Antibody Fv mutants against a bacterial HEAT repeat protein

A lone cysteine sits in a helix of the target, among hydrophobic and acidic neighbours. The target was a HEAT repeat domain-containing protein from a Gammaproteobacteria bacterium, possibly just one domain of it, and the binder was an antibody Fv. All structures were computed, and the effect of each replacement was inferred from modelling of the interface rather than measured.

Target: MNREEMFMQLMAVARETPETRRQLVTILSQEAFHRQSLLGTLLEDLRMRGAPVEFIECIGFLRDDDTAARALELLRG

Starting design: VH: EVQLQQSGPELVKPGASVKISCKASGYTFTKHAMNWVKQSPEKSLEWIGEMYIGLDEATYNQNFKAKATLTVDQSSSTAYMQLKSLTSEDSAVYYCARGRQSKTPSGHRGMDVWGTGTTVTVSS VL: DIQMTQSPASLSASVGATVTITCRTSENINNRLAWYQQRQGKSPQLLVYAASTLADGVPSRFSGSGSGTQYSLKINSLQSEDVARYYCQHFFGLPWTFGGGTQLEIK

Computed backbone of the complex, before any changes:
């Protein structure tokens, strides 16, 4: 599965999971510095809890500004 | 068939470095995290760290952060571990081990496929 | 670090016997525990994950159980090929630590 496919799967899962959608919108709505800090904290927590590899990687991709902007648009629309 | 083929044994002098390879086959390399484990007579099994291949990022056991560096080459489906500043305490068998792919949010882990092992012997 | 205490350190039993190996943890690990088998001169193999789920291809005579801070691996109808060293490992918080191992022999 390539990066684009993983991104779209994350978006689909998030749209159908109200708590996840809400959490991501909150994080992605922050300024870049705060967003990247919050995502770093989330990644540390997910790594410690042993979350699915694909989920961890997709959350990691959201640290990229263009990817984050695209995700916020998809989750709000 | 899923296989993790590791590089051959290493006999090295104190203070040197060694780079161990782990070539994966039979599965999609990026779908599983790659772990590294040390097996020594004194301490049994110790987890060194885990590489998230699609991110090219690793999480380390803090006791190994100064000793080990994990890298990957996705084009060749090969994971690497470099050990530096070797001492006799680093003499051990080192394994790469594939993490289970979990489809659930709970993330039930395990190392489901282990490499062939690489013996590192640090001479006095 | 979460401490993993396996007992016994070694045991010997006859073919056909039932044996139990225990793994005690220094804190609740919420069933995030795996069991491995390592035969002499071989790489470890996953037997059980999530405390009680049998890995693919593992004979049904193996079973895992427990919760909280106490976990067990049970081997029914012990066979000669079960001679190995057995390890528990947790995945609750970093670092992920292993038990010290249990050596099983056939007498």
């Amino acid at each position: 599965m390539n990066r684009e496919e993983m991104f779209m799967q994350l978006m689909a899962v998030a749209r159908e999971t109200p708590e996840t959608r809400r959490q991501l919108v909150t994080i992605l709505s922050q300024e870049a510095f705060h967003r990247q800090s919050l995502l770093g904290t989330l990644l540390e927590d997910l790594r410690m809890r042993g979350a699915p590899v694909e989920f961890i990687e997709c959350i990691g991709f959201l640290r990229d500004d263009d990817t984050a902007a695209r995700a916020l648009e998809l989750l709000r629309g | 068939e899923v296989q993790l083929q590791q590089s051959g044994p290493e006999l090295v002098k104190p203070g040197a470095s060694v780079k161990i390879s782990c070539k994966a086959s039979g599965y999609t390399f990026t779908k599983h995290a790659m772990n590294w484990v040390k097996q020594s007579p004194e301490k049994s099994l110790e987890w060194i760290g885990e590489m998230y291949i699609g991110l090219d990022e690793a999480t380390y056991n803090q006791n190994f952060k100064a000793k080990a560096t994990l890298t990957v080459d996705q084009s060749s489906s090969t994971a690497y571990m470099q050990l530096k500043s070797l001492t006799s305490e680093d003499s051990a068998v080192y394994y790469c081990a594939r993490g289970r792919q979990s489809k659930t949010p709970s993330g039930h882990r395990g190392m489901d496929v282990w490499g062939t092992g690489t013996t590192v012997t640090v001479s006095s | 670090d979460i401490q993993m205490t396996q007992s016994p350190a070694s045991l010997s039993a006859s073919v056909g016997a039932t044996v139990t190996i225990t793994c005690r943890t220094s804190e609740n690990i919420n069933n995030r525990l795996a069991w491995y088998q390592q035969r002499q001169g071989k790489s470890p193999q996953l037997l059980v994950y999530a405390a009680s789920t049998l890995a693919d291809g593992v004979p049904s005579r193996f079973s895992g159980s427990g919760s909280g801070t106490q976990y067990s691996l049970k081997i029914n109808s012990l066979q000669s090929e079960d001679v190995a060293r057995y390890y528990c490992q947790h995945f609750f918080g970093l670092p992920w630590t292993f038990g010290g191992g249990t050596q099983l022999e056939i007498k």

Residues were numbered sequentially along each chain, not by an antibody scheme, and binder residues carry the label VH or VL. The model could not place the starting design on the target with confidence, so it had no dependable contacts.

The first mutant combined VH K31R in CDR-H1 with VH L55F in CDR-H2, keeping a positive charge and enlarging a hydrophobic side chain. It was less likely to bind than the start, by the model. Its placement was also uncertain, leaving no contacts to explain the result.

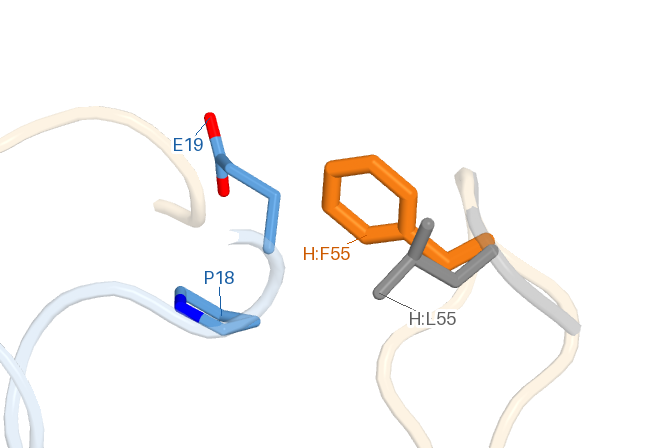
VH L55F near target P18 and E19, with the old side chain gray, the new one orange and target residues blue. The close-ups each come from a single predicted structure, whose polar contacts are dashed; some don't hold up in repeat predictions, and the text doesn't count them.

VH Y52H and L55Q made CDR-H2 more polar, while VH G107F added a ring to CDR-H3. None of the old residues had a known partner. The modelled interaction got weaker, and again no reliable complex emerged.

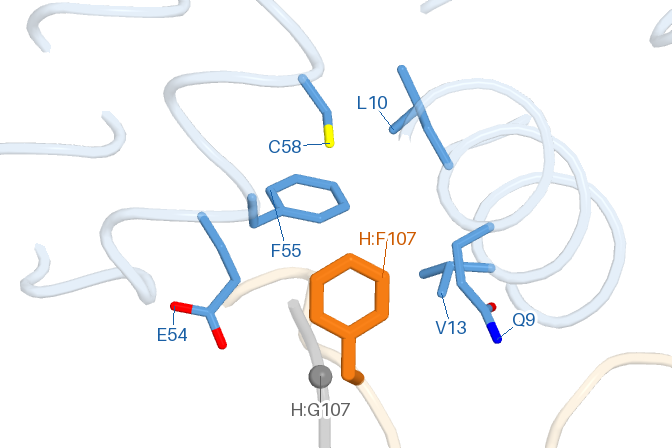
VH G107F with target Q9, L10, V13, E54, F55 and C58.

VH Y52D and E57F in effect swapped an aromatic and an acidic position in the still unplaced CDR-H2. The pair was predicted to be damaging. With the binding mode unresolved, no structural reason could be given.

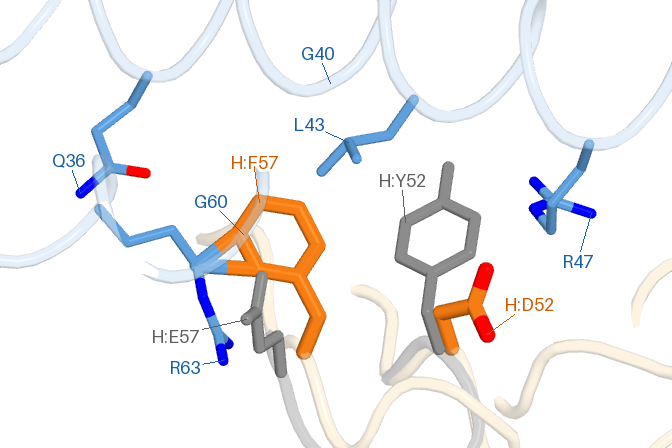
VH Y52D and E57F with target Q36, L43, R47 and R63.

VH G107K put a long, positive side chain on a glycine with no established contacts. This was predicted to weaken binding, and the Fv remained unplaced. The loop may have needed glycine's flexibility, which would also fit the mutant carrying VH G107F, but no contacts supported that idea.

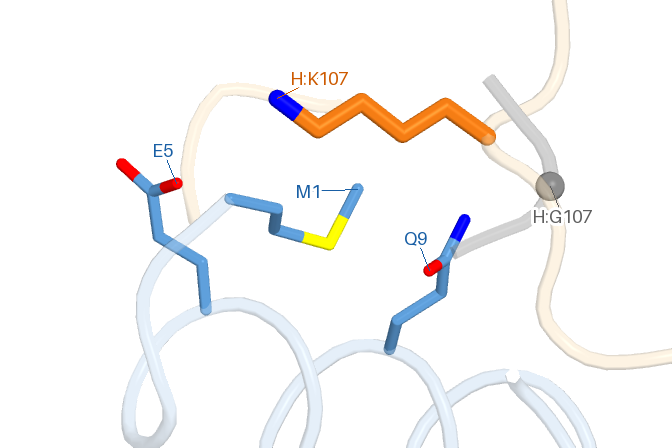
VH G107K with target M1, E5 and Q9.

VH P105F replaced a CDR-H3 proline, likewise without a known partner, by an aromatic residue. The modelled interface improved, and this became the best design so far. The Fv now had a confident position, with VH F105 lying against target Q9, L10, E54, F55 and C58. The ring probably anchored the loop by covering a largely hydrophobic patch between helices, although relief of proline's backbone constraint may also have helped.

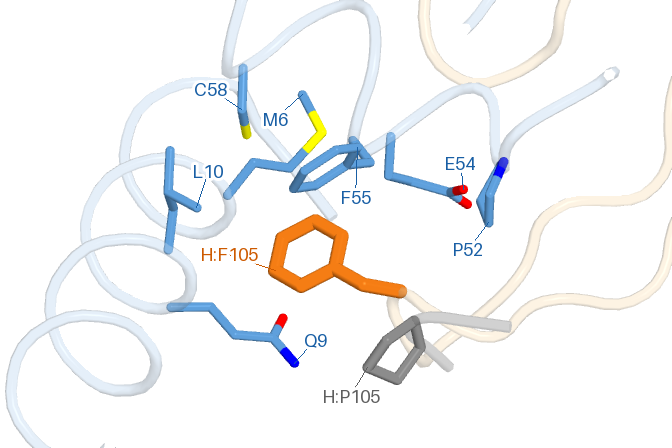
VH P105F with target M6, Q9, L10, E54, F55 and C58.

With VH F105 carried forward, the next mutant combined VH K31V, F105Y and R109L. VH K31 had rested on target M1, VH F105 had covered its patch, and VH R109 had hydrogen-bonded to the backbone of target G50 and A51. Predicted binding weakened greatly, and the placement became unreliable. Leucine's side chain cannot donate those hydrogen bonds, and tyrosine's hydroxyl may have suited the patch poorly, but the effects could not be separated.

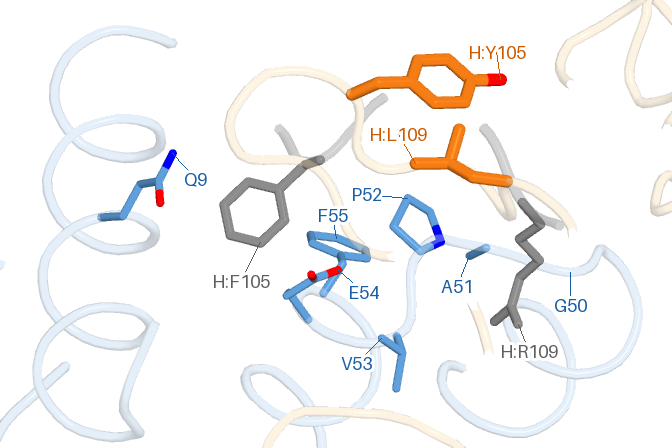
VH F105Y and R109L with target Q9, G50, A51, E54 and F55.

VH S102L, T104V and S106A stripped three hydroxyls from CDR-H3. Only VH S102 had a steady contact, a hydrogen bond from its backbone to target E54. By the model, this mutant was far less likely to bind, and it had no settled position. The contacts did not explain this, since leucine retains the backbone groups; the small polar residues may have supported the loop's shape.

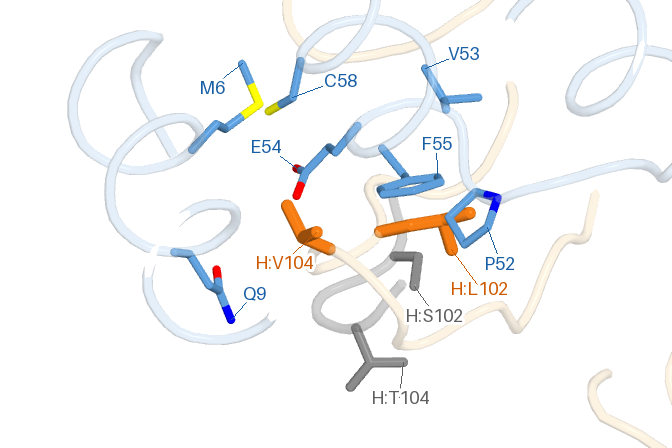
VH T104V and S102L with target M6, Q9, E54 and F55.

VH T30N altered a residue that only grazed target E57, and VH F105D exchanged the ring on the hydrophobic patch for a carboxylate. The modelled interface deteriorated sharply, leaving no trustworthy contacts. Aspartate was the likelier cause, as it would cover little of the patch and bring negative charge near target E54.

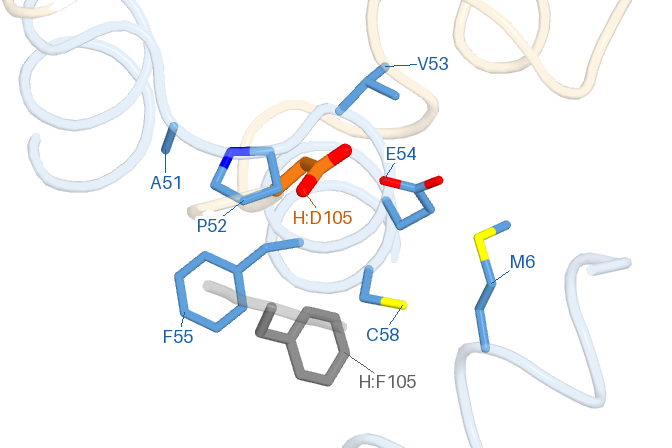
VH F105D with target M6, E54, F55 and C58.

VH Q101V and F105S were tried with VL T53N. VH Q101 had brushed target M1 and E54, VH F105 had sat on the patch, and VL T53 had no steady partner. The combination was predicted to be damaging, and the model lost confidence in the complex. Serine, like tyrosine and aspartate, was more polar than the phenylalanine it replaced, though none of them was tested alone.

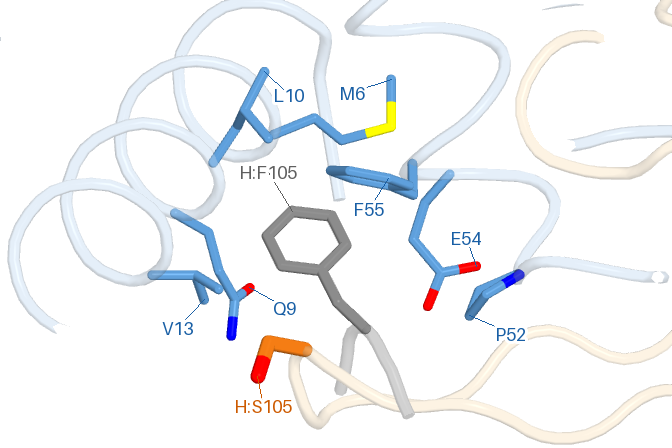
VH F105S with target M6, Q9, L10, E54 and F55.

VH T30R lengthened the residue at the edge of target E57, while VH L55V shortened a leucine lying across target I56, E57, G60 and F61. The modelled interaction got much weaker, with no dependable placement. Valine may have been too short to reach that helix face, or the arginine may have crowded it.

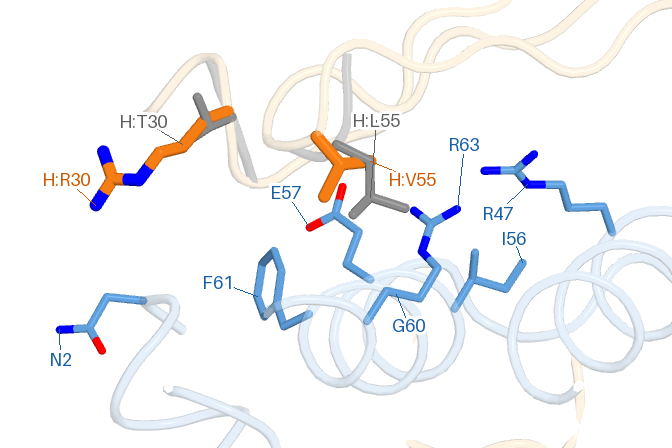
VH L55V and T30R with target I56, E57, G60 and F61.

VL R32W and L94V changed CDR-L1 and CDR-L3. VL R32 had lightly contacted target R49 and G50. VL L94 had leaned on target R47 and M48, with a hydrogen bond between its backbone and that of M48. This mutant was less likely to bind, by the model, and could not be placed reliably. A bulky ring beside the target's loop or reduced packing by valine could have been responsible.

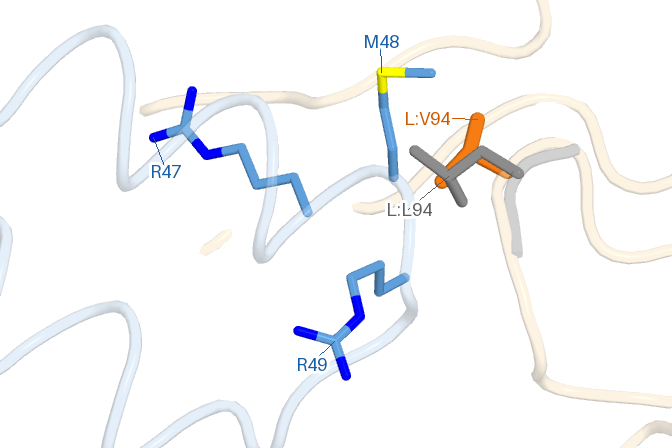
VL L94V with target R47, M48 and R49.

VH Q101G removed the side chain skimming target M1 and E54, and VL L94I reshaped the one on target R47 and M48. Together they were predicted to strengthen binding greatly, giving a new best design so far. VL I94 kept the packing and backbone bond with target M48, though not the R47 contact, and VH G101 just reached target E54. New hydrogen bonds joined the backbone of VH S102 to that of target M1, and the backbone of VH K103 to target Q9. Glycine may have let CDR-H3 settle, or isoleucine may have seated the light chain better.

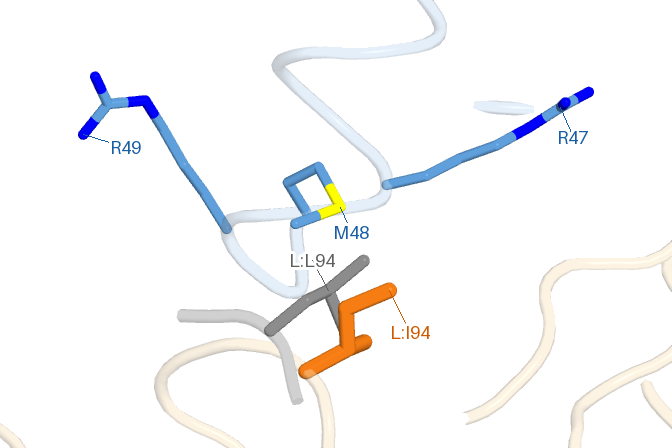
VL L94I with target R47, M48 and R49.

On that background came VH K31W, A33F and E57Q. VH K31 had touched target M1 and N2, VH A33 had fitted against target V53, and VH E57 had formed salt bridges with target R47 and R63. The set was predicted to be severely damaging, and no confident complex remained. Glutamine lacked the charge to pair with the arginines, and a ring in place of alanine may have clashed.

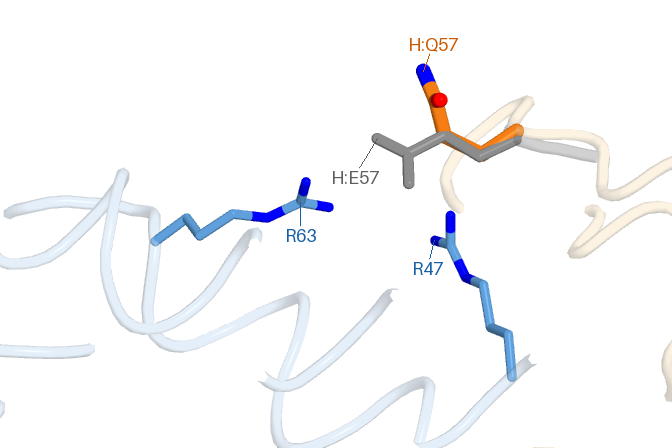
VH E57Q with target R47 and R63.

VH Y52N shrank a tyrosine that spanned target R47, V53, I56 and E57. The modelled interface deteriorated greatly and the placement became uncertain. This single replacement suggested that the broad ring was needed to cover the target's valine and isoleucine, consistent with the earlier histidine and aspartate mutants.

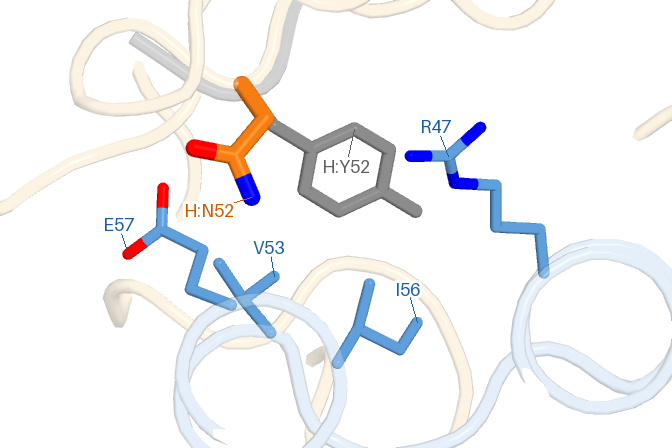
VH Y52N with target R47, V53, I56 and E57.

VH G54R and VL G93N were combined with the reversion VH G101Q. VH G54 had hydrogen-bonded through its backbone to target E57, VH G101 had grazed target E54, and VL G93 had grazed target M48 and R49. The modelled interaction got stronger, and all three were kept. VH R54 formed a salt bridge with target E57, lay against target F61 and hydrogen-bonded to the backbone of target M1, while VH Q101 and VL N93 made only marginal contacts. VH E57 gained packing on target R47. The contacts of VH K31 with target N2, VH Y52 with target E57 and VH S102 with target M1 were lost. The arginine was the most plausible contributor, though it was not isolated.

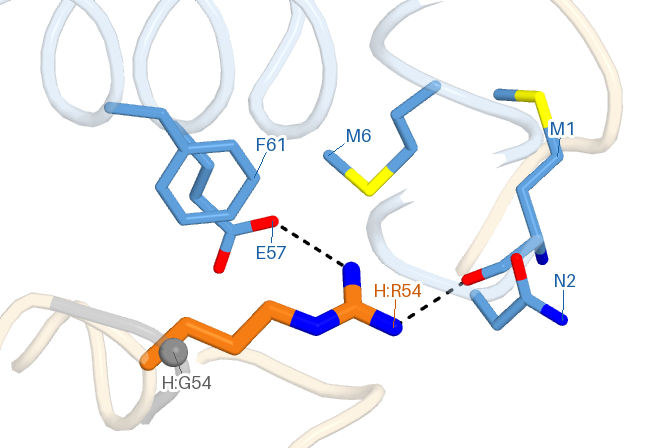
VH G54R with target M1, N2, M6, E57 and F61.

This mutant was the best overall. It differed from the start by VH G54R and P105F and VL G93N and L94I, had a confidently modelled interface, and was far more likely to bind, by the model.

Final design: VH: EVQLQQSGPELVKPGASVKISCKASGYTFTKHAMNWVKQSPEKSLEWIGEMYIRLDEATYNQNFKAKATLTVDQSSSTAYMQLKSLTSEDSAVYYCARGRQSKTFSGHRGMDVWGTGTTVTVSS VL: DIQMTQSPASLSASVGATVTITCRTSENINNRLAWYQQRQGKSPQLLVYAASTLADGVPSRFSGSGSGTQYSLKINSLQSEDVARYYCQHFFNIPWTFGGGTQLEIK

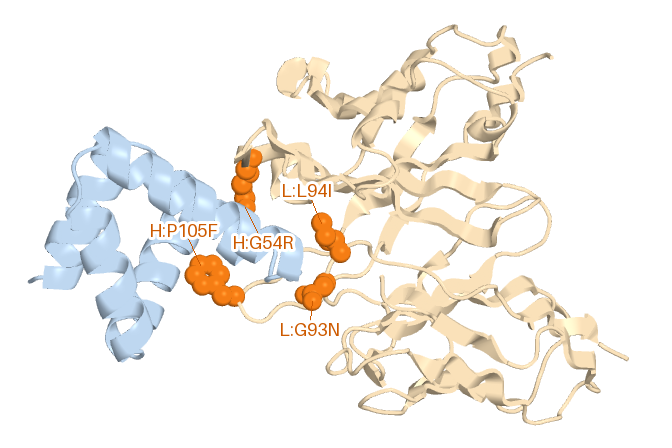
The final complex, with the target pale blue, the binder pale orange and side chains that differ from the start as orange spheres.

The predictions favored two aromatic anchors, each supported by a single replacement: phenylalanine at VH 105 on the patch around target M6, L10, F55 and C58, and tyrosine at VH 52 over target R47, V53 and I56. Evidence elsewhere came from combined replacements and modelled contacts. It favored an acid at VH 57 for target R47 and R63, arginine at VH 54 for target E57, leucine at VH 55 on target G60 and F61, and a small residue at VH 33 beside target V53. Arginines at VH 109 and VL 32 bonded to the target backbone from R49 to A51, and isoleucine at VL 94 met target M48. The changes to avoid, by these predictions, were smaller or more polar anchors, loss of those charged partners, and wholesale removal of the CDR-H3 hydroxyls.